# Antibody mutants against a bacterial DUF5678 domain-containing protein

Target sequence: MAKQQDELIKVVPVRLSELWRKGLAVYERLREQLEREHWGKYVVIEPESGDYEVAPTRPEALLRMRQRHPDKVFISRRIGFLDKKRW

Starting antibody Fv, with heavy chain (HC) and light chain (LC) each numbered sequentially: VH: QVQLVQSGAEVKKPGSSVKVSCKASGGTFSNLAISWVRQAPGQGLEWMGGINTKYRTTNYAQKFQGRVTITADESTSTAYMELSSLRSEDTAVYYCARGLYYGSSGLFAAPGSLQIWGQGTTVTVSS VL: QSALTQPASVSASPGQSITISCTGTSSDSEFEPFLSWYQQHPGKAPKLLIFDDIIRASGVSHRFSGSKSGNTASLTISGLQAEDEADYYCSSHFSSYTAVFGTGTKVTVL

Backbone model:
């Protein structure tokens, strides 16, 4: 069955990847400090403001961030690990 | 509190297009993350795409690229989803939903936190 | 694009606890995704139960709880009641192009 040609030439806004990129930029700005002081903990980042929380567990950091930012999207990673989890 | 009211049921022939509306009331329409989700009879939920109503930035599921267009009109507080080249497999209930999350930069249209849902619009595609 | 896999059905008697699993199969980011859970009764729109893996949406009973361990997110319903009989979906985003729902789980109260 033939596909529509529009699928091959359509420019698709990739807004979720821009969120990841902004979040990575926040992490990169903080990387040396976070990895020196908080290796193995979790960071939860609000990419638009650059606000973040660090905690030994992801739920701890998340709950603090959600209290401050009830309507924002967060990203999260473990500090110091380049982990390609199956998720 | 925002409420989402969708347009009425549609019966369409194969090859045609359908445009479903989603009108927001009881709150501001500006800077909302509106997603479109469909559900074929007896099947699961399927995310189609979303839009930030302020910046009109869109994100579409790969499956619907080229067939779906999502738009928003702030003056009427209404979002729209248009699906073209309809087939019988497009028979489904189409929902609009507002995300808990929205951003000032238009980055967000993810379905993972859809708090407010429209009532659904049944689209039947038959010959 | 990845799928979120759930068991097709789960059943238990009133008062018991059940757990619905949601297993993702890929990640293409340095960041871990967050999961949401939805309840859907027949003929109704879905209702958000849990977001950010663990946070109950406003007005949702404390009998519902979410967790995530390794590659599996879970929704637990304790003190199962007749009105909990419904379809349940997890949801997440895995890449810049996709947001996905799980395959769905029908919960039957015996």
């Amino acid at each position: 069955m033939a596909k529509q040609q529009d699928e091959l030439i359509k420019v698709v806004p990739v807004r979720l990847s821009e969120l990841w990129r902004k979040g990575l930029a926040v992490y990169e700005r903080l990387r040396e400090q976070l990895e020196r002081e908080h290796w193995g903990k979790y960071v939860v980042i609000e990419p638009e403001s650059g606000d973040y929380e660090v905690a030994p567990t992801r739920p701890e950091a998340l709950l603090r961030m959600r209290q401050r930012h009830p309507d924002k999207v967060f990203i999260s990673r473990r500090i110091g690990f380049l982990d390609k989890k199956r998720w | 509190q925002v409420q989402l009211v969708q347009s009425g049921a549609e019966v369409k022939k194969p090859g045609s297009s359908v445009k479903v509306s989603c009108k927001a009331s009881g709150g501001t329409f500006s800077n909302l993350a509106i997603s479109w989700v469909r559900q074929a009879p007896g099947q699961g939920l399927e995310w189609m795409g979303g839009i930030n109503t302020k910046y009109r930035t869109t994100n579409y599921a790969q499956k619907f690229q080229g067939r779906v267009t999502i738009t928003a009109d702030e003056s009427t507080s209404t979002a729209y989803m248009e699906l073209s080249s309809l087939r019988s497999e497009d028979t489904a209930v189409y929902y609009c939903a507002r995300g808990l999350y929205y951003g000032s930069s238009g980055l967000f249209a993810a379905p993972g936190s859809l708090q407010i849902w429209g009532q659904g619009t049944t689209v039947t595609v038959s010959s | 694009q990845s799928a979120l896999t759930q068991p097709a059905s789960v059943s238990a008697s009133p008062g018991q606890s059940i757990t619905i699993s949601c297993t993702g199969t890929s990640s293409d980011s340095e960041f871990e995704p967050f999961l949401s859970w939805y309840q859907q009764h027949p003929g109704k729109a879905p209702k958000l139960l849990i977001f950010d893996d663990i946070i109950r949406a406003s007005g949702v009973s404390h009998r519902f709880s979410g967790s995530k361990s390794g590659n599996t997110a879970s929704l637990t319903i304790s003190g199962l009641q007749a009105e909990d009989e419904a379809d349940y979906y997890c949801s997440s985003h895995f890449s810049s192009y996709t947001a996905v729902f799980g395959t769905g789980t029908k919960v039957t109260v015996l």

Every structure and every effect on binding described here comes from computation, not experiment.

## CDR-L1 and CDR-H3

Mutant 1 is HC G106→S / LC F34→M. In the baseline (the best design so far), G106 has no steady target contact, while F34 packs against target R58, L62, F74, I75 and S76. Are these mutations likely to reinforce the interaction?

Prediction: No, it is likely much undermined. No reliable pose emerges. Flexible methionine may fill the ring's broad site poorly, or CDR-H3 may need glycine's freedom.

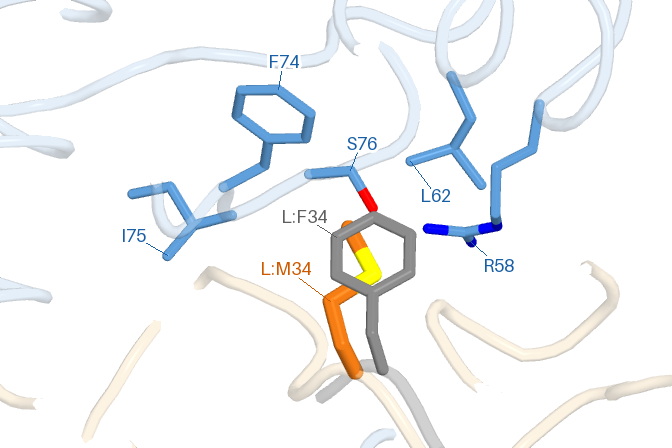
LC F34→M near target R58, L62 and F74, with the old side chain gray, the new one orange and target residues blue. Here and below, any dashes link polar atoms that lie close in one sampled model; the text counts only contacts that most of the models share.

Mutant 2 is HC N59→S / LC F31→Y. N59 grazes target L16, and F31 lies against target W20, L24, I75, S76 and R77. Should we expect a boost in binding?

Prediction: No, expect a steep decline. The pose is uncertain. A hydroxyl may be costly to bury in this largely hydrophobic patch, though N59→S could contribute.

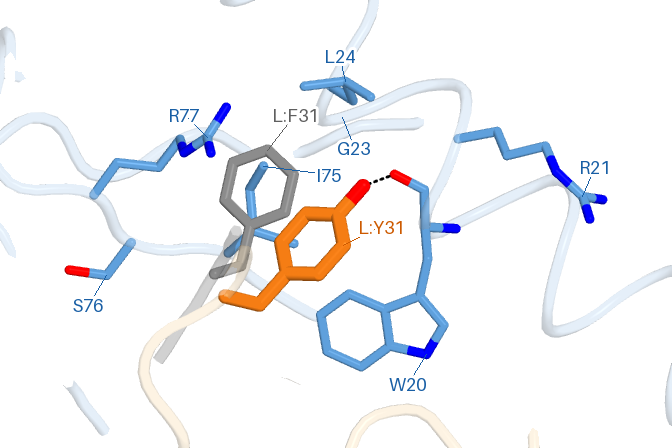
LC F31→Y with target W20, L24 and I75.

Mutant 3 is HC L100→V / HC F108→V. L100 brushes target D71, and F108 rests on target L19, E48 and V73. Is this mutant better, worse or tied?

Prediction: Worse. It has no dependable pose. Two smaller, β-branched side chains could lose packing or reshape CDR-H3.

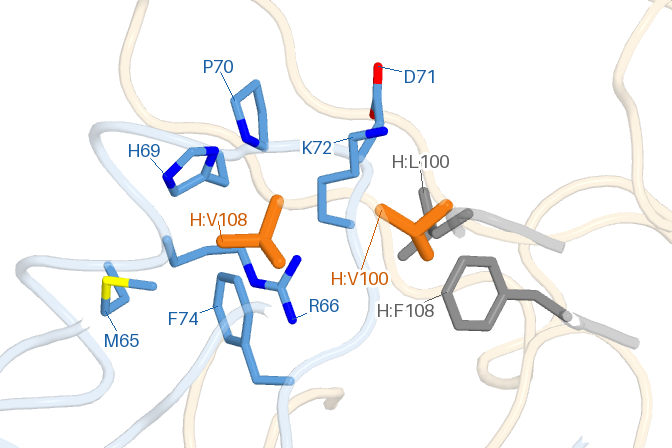
HC L100→V / HC F108→V laid onto the baseline pose, near target D71 and K72.

## The rim of the interface

Mutant 4 is LC S26→Q / LC S96→W. S26 just reaches target W87, and S96 has no steady partner. What happens to the interaction?

Prediction: It loosens. No convincing pose forms, and the sparse original contacts do not explain why.

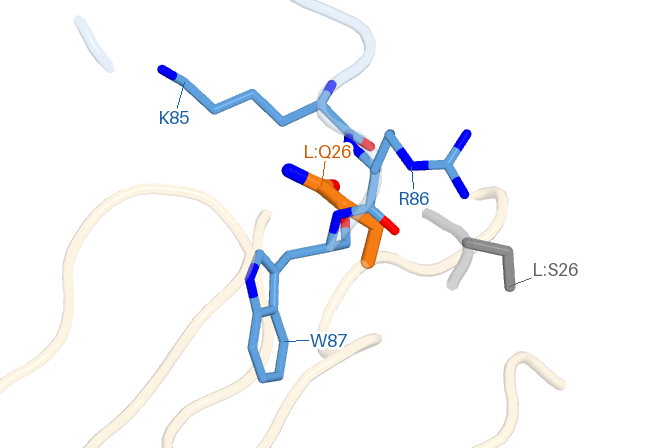
LC S26→Q laid onto the baseline pose, beside target K85, R86 and W87.

Mutant 5 is HC T57→Y, in CDR-H2, where threonine packs against target R15. Could this cost the binder some grip?

Prediction: Yes, the grip loosens. The pose becomes unreliable. Tyrosine can stack against arginine, but this site may lack room for a ring.

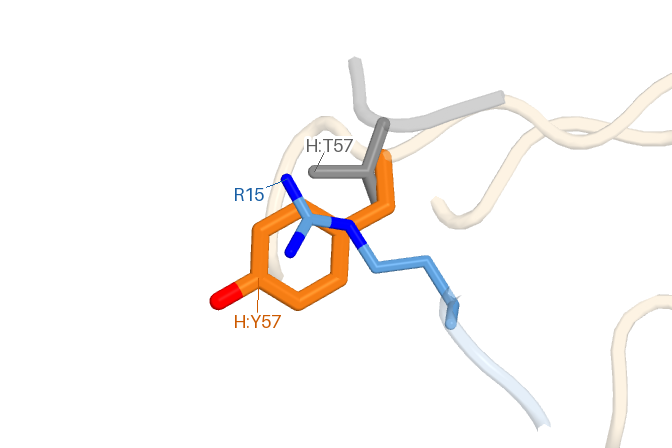
HC T57→Y laid onto the baseline pose, beside target R15.

Mutant 6 is LC S96→R, changing a CDR-L3 serine with no steady target contact. Is it a poorer binder than the baseline?

Prediction: No, it is a better binder, and becomes the baseline. R96 packs against target W20 and forms a backbone-to-backbone hydrogen bond with target S17, while LC I55 loses contact with target R66. Neither new contact strictly requires a positive charge, so the benefit may come from how the loop sits.

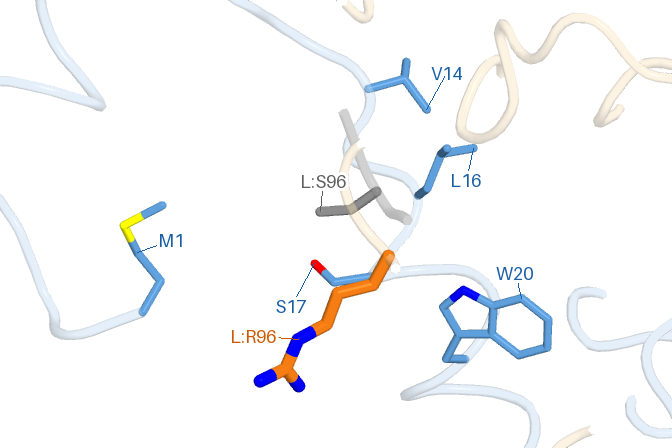
LC S96→R with target L16, S17 and W20.

## CDR-L2 and neighbouring loops

Mutant 7 is HC F108→L / LC D52→S. F108 now has no steady target contact. D52 touches target L62 and forms a salt bridge with target R66. Is the interaction likely to be reinforced?

Prediction: No, it is likely much undermined. No trustworthy pose results. Neutral serine cannot keep the salt bridge, a plausible cause, although F108 may also support its own loop.

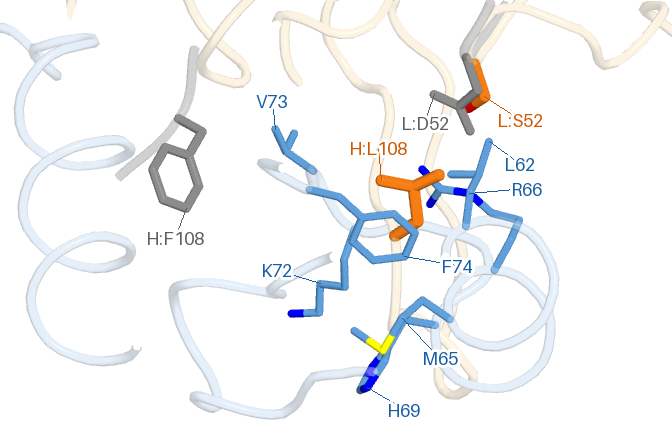
HC F108→L / LC D52→S laid onto the baseline pose, near target L62, R66 and V73.

Mutant 8 is LC F34→Y / LC I55→L. F34 sits against target R58, L62, F74, I75 and S76, and I55 against target L63. Should we expect stronger binding?

Prediction: No, expect a large decline. Both changes are conservative, yet the pose is unresolved. The F34 site may not accommodate a hydroxyl, or leucine's different branching may fit poorly.

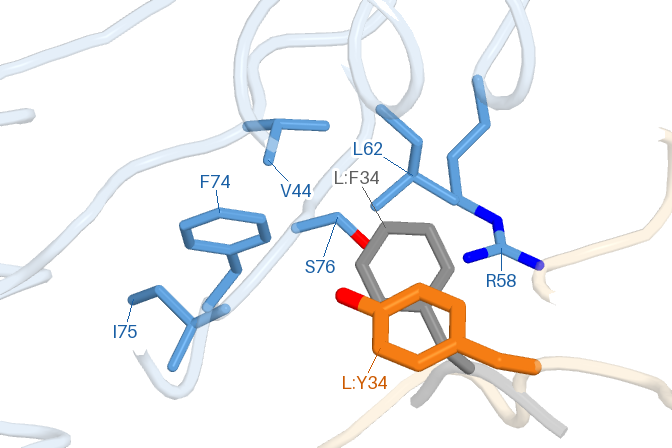
LC F34→Y with target R58, L62 and F74.

Mutant 9 is HC S113→P / LC E30→Y. S113 has no steady target contact. E30 forms a salt bridge with target R77 but lies near the like-charged target E28. Better, worse or tied?

Prediction: Better, and both mutations join the baseline. Y30 packs against target L24, R77 and L82 and hydrogen-bonds to target E28, while its backbone bonds to R77. HC F108 and LC E32 gain packing on target V73 and R58, respectively. Added packing and relief of repulsion probably outweigh the lost salt bridge, although P113, still without steady contact, might help by stiffening CDR-H3.

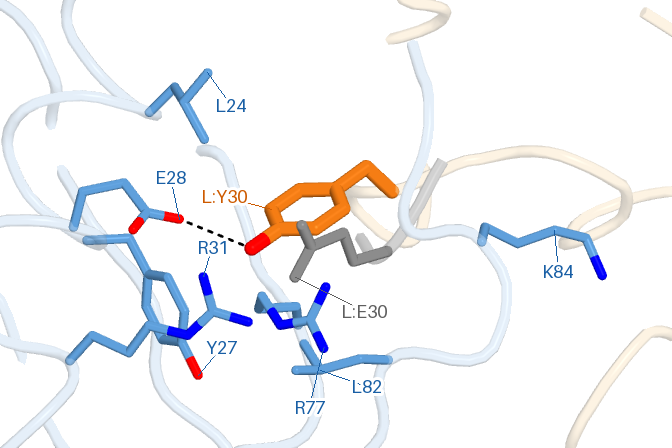
LC E30→Y with target L24, E28, R77 and L82.

## CDR-L3 and contacts around target R66 and D71

Mutant 10 is LC R96→V, replacing the arginine that rests on target W20. What does this do to the interaction?

Prediction: Nothing notable; it holds, and the baseline keeps R96. Valine only skims target L16 and W20. HC S105 loses its backbone hydrogen bond to target E48, and HC L107 leaves target E18 and K22. The tie suggests that arginine itself is not essential.

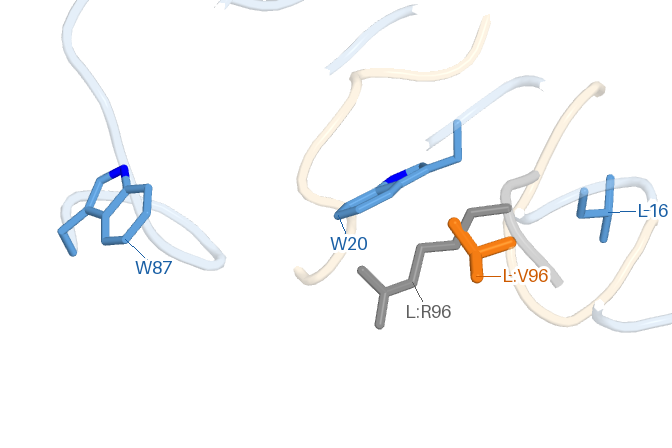
LC R96→V with target L16 and W20.

Mutant 11 is HC Y101→V / LC Y97→F. Y101 hydrogen-bonds to target R66 and packs against target R66, D71, K72 and V73. Y97 grazes target L16. Could the binder lose some grip?

Prediction: Yes, the grip loosens greatly. No credible pose remains. Valine lacks both the reach and the hydroxyl of Y101, making it the likelier cause, though the pair is not separated.

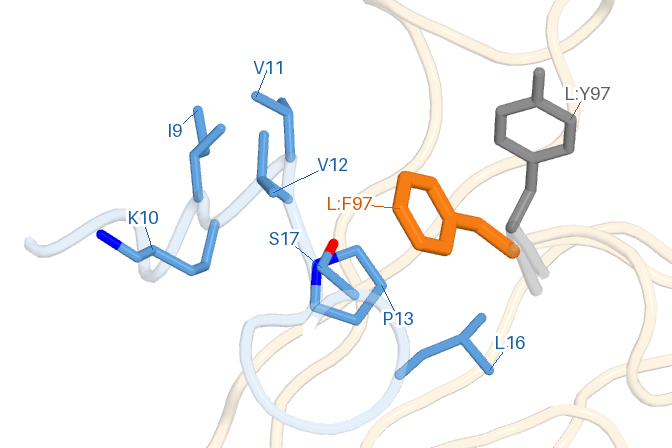
LC Y97→F with target P13, L16 and S17.

Mutant 12 is LC D52→L / LC S95→N. D52 contacts target L62 and pairs with target R66, while S95 lightly touches target W20. Is this a poorer binder than the baseline?

Prediction: Yes, a much poorer binder. Its pose is uncertain. Leucine, like serine earlier, cannot balance R66's charge, which suggests that the acid matters, though both mutants carry another change.

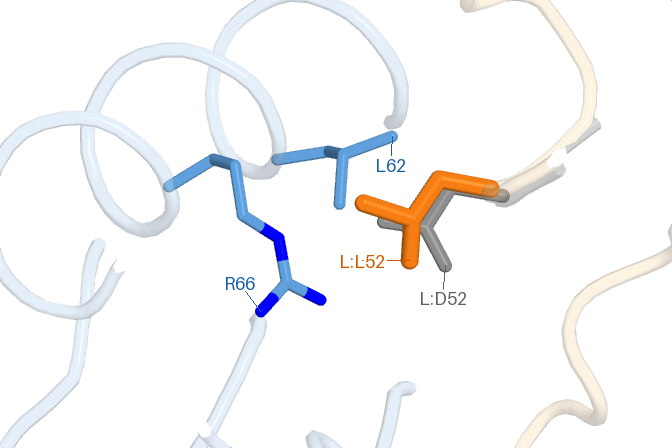
LC D52→L laid onto the baseline pose, beside target L62 and R66.

Mutant 13 is HC Y102→K / LC R96→S. Y102 packs against target D71, and their backbones share a hydrogen bond. R96 rests on target W20. Is the interaction likely to be reinforced?

Prediction: Yes, likely reinforced, and both mutations enter the baseline. K102 keeps both contacts and adds a salt bridge to D71. The restored S96 has no steady contact, but the pose shifts and LC S95 settles against W20. HC F108 and LC F94 leave target V73, and LC F31 leaves target G23. The new charge pair is a plausible source of the gain, though it is not tested alone.

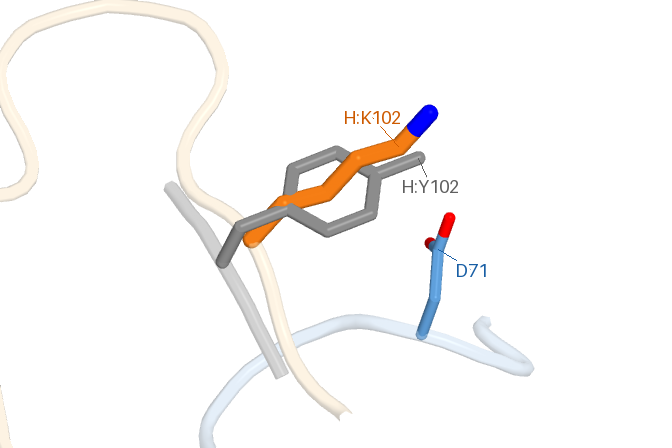
HC Y102→K with target D71.

## CDR-L1 and its surroundings

Mutant 14 is HC L100→R / LC F34→Q. L100 has no steady target contact, while F34 packs against target R58, L62, F74 and S76. Should we expect a boost?

Prediction: No, expect a sharp decline. R100 and Q34 hydrogen-bond to the backbones of target P70 and F74, respectively, and LC I55 regains target R66. However, the ring's packing disappears, HC K102 loses its salt bridge and packing with target D71, and LC D52 leaves L62. The new bonds apparently cannot repay those losses.

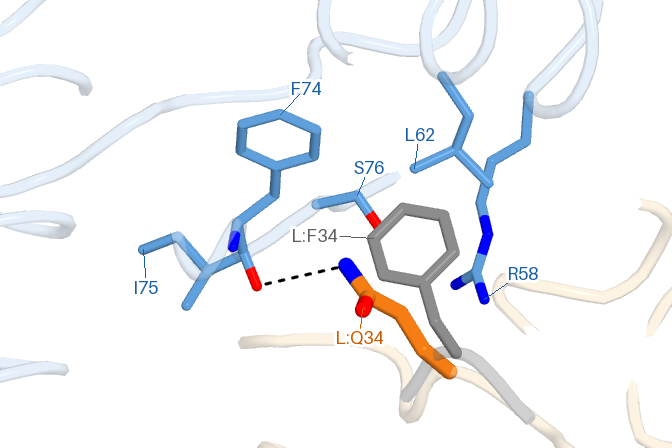
LC F34→Q with target R58, L62 and F74.

Mutant 15 is LC Y30→S / LC D53→Q. Y30 covers target W20, L24, R77 and L82, with a backbone hydrogen bond to R77. D53 forms a salt bridge with target R58. Better, worse or tied?

Prediction: Far worse. No reliable pose is found. Serine gives up the ring's surface and glutamine the charge, so either could be responsible.

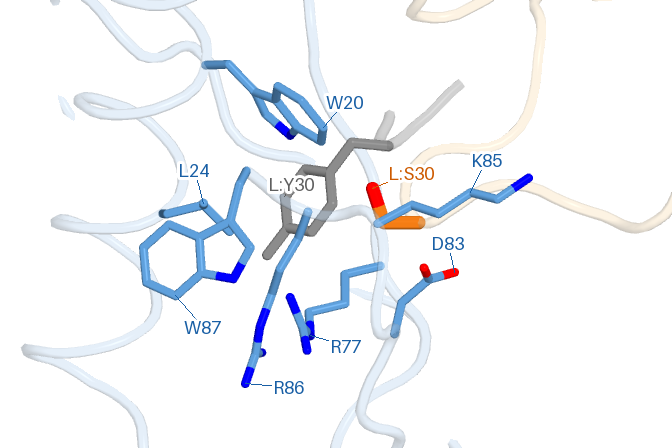
LC Y30→S with target W20, L24 and R77.

Mutant 16 is LC S29→V / LC P33→Y. S29 brushes target R86, and P33's backbone hydrogen-bonds to target R58. What happens to the interaction?

Prediction: It loosens greatly. Y33 keeps that bond and V29's backbone gains one to target R77, while LC E32 loses its backbone bond to R58. These modest changes hardly explain the drop; proline may be needed to shape CDR-L1.

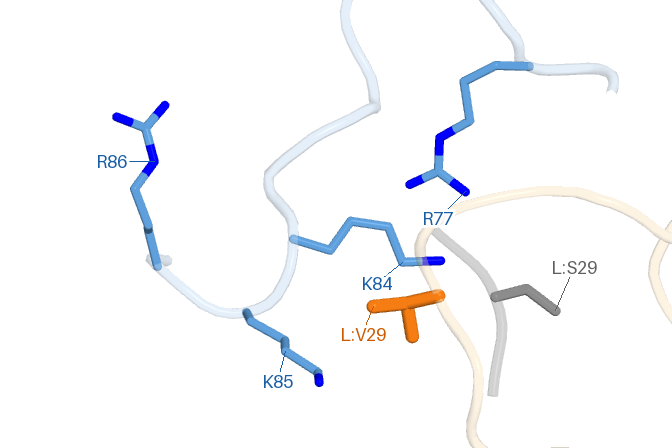
LC S29→V with target R77, K85 and R86.

Mutant 17 is LC Y30→E / LC I55→K. Y30 packs against target W20, L24, R77 and L82, and I55 against target L63. Could this cost some grip?

Prediction: Yes, the grip loosens greatly. The pose is unresolved. Glutamate probably surrenders the ring's packing and restores repulsion with target E28, while lysine puts a positive charge by hydrophobic L63, near target R66.

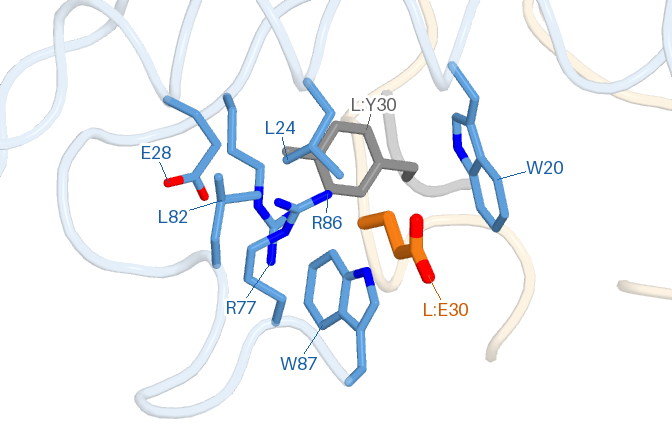
LC Y30→E with target W20, L24, E28 and R77.

## The whole interface

The best design is mutant 13, which differs from the start by HC Y102→K / HC S113→P / LC E30→Y. It is predicted to bind far better than the start, with moderate confidence in the modelled interface.

Final sequence: VH: QVQLVQSGAEVKKPGSSVKVSCKASGGTFSNLAISWVRQAPGQGLEWMGGINTKYRTTNYAQKFQGRVTITADESTSTAYMELSSLRSEDTAVYYCARGLYKGSSGLFAAPGPLQIWGQGTTVTVSS VL: QSALTQPASVSASPGQSITISCTGTSSDSYFEPFLSWYQQHPGKAPKLLIFDDIIRASGVSHRFSGSKSGNTASLTISGLQAEDEADYYCSSHFSSYTAVFGTGTKVTVL

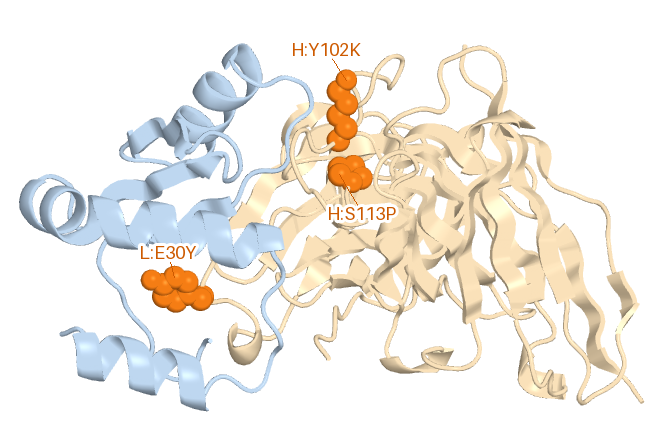
The final complex, with the target pale blue, the binder pale orange and side chains that differ from the start as orange spheres.

Most mutations come in pairs, so preferences at single positions are inferences. The predictions favor an aromatic CDR-L1: tyrosine at LC 30 and phenylalanine at LC 31 over target W20, L24 and R77, and phenylalanine at LC 34 against target L62 and F74, with LC P33 retained. In CDR-L2, they favor aspartates at LC 52 and 53 facing target R66 and R58, and isoleucines at LC 54 and 55 by target L63. In CDR-H3, they favor tyrosine at HC 101 against target R66 and lysine at HC 102 opposite target D71. LC 96 is more forgiving, accepting serine, arginine or valine in different baselines.

The predictions argue against adding hydroxyls to the two LC phenylalanines, trading the interface rings for smaller or polar side chains, neutralizing the CDR-L2 aspartates, or placing tyrosine at HC 57.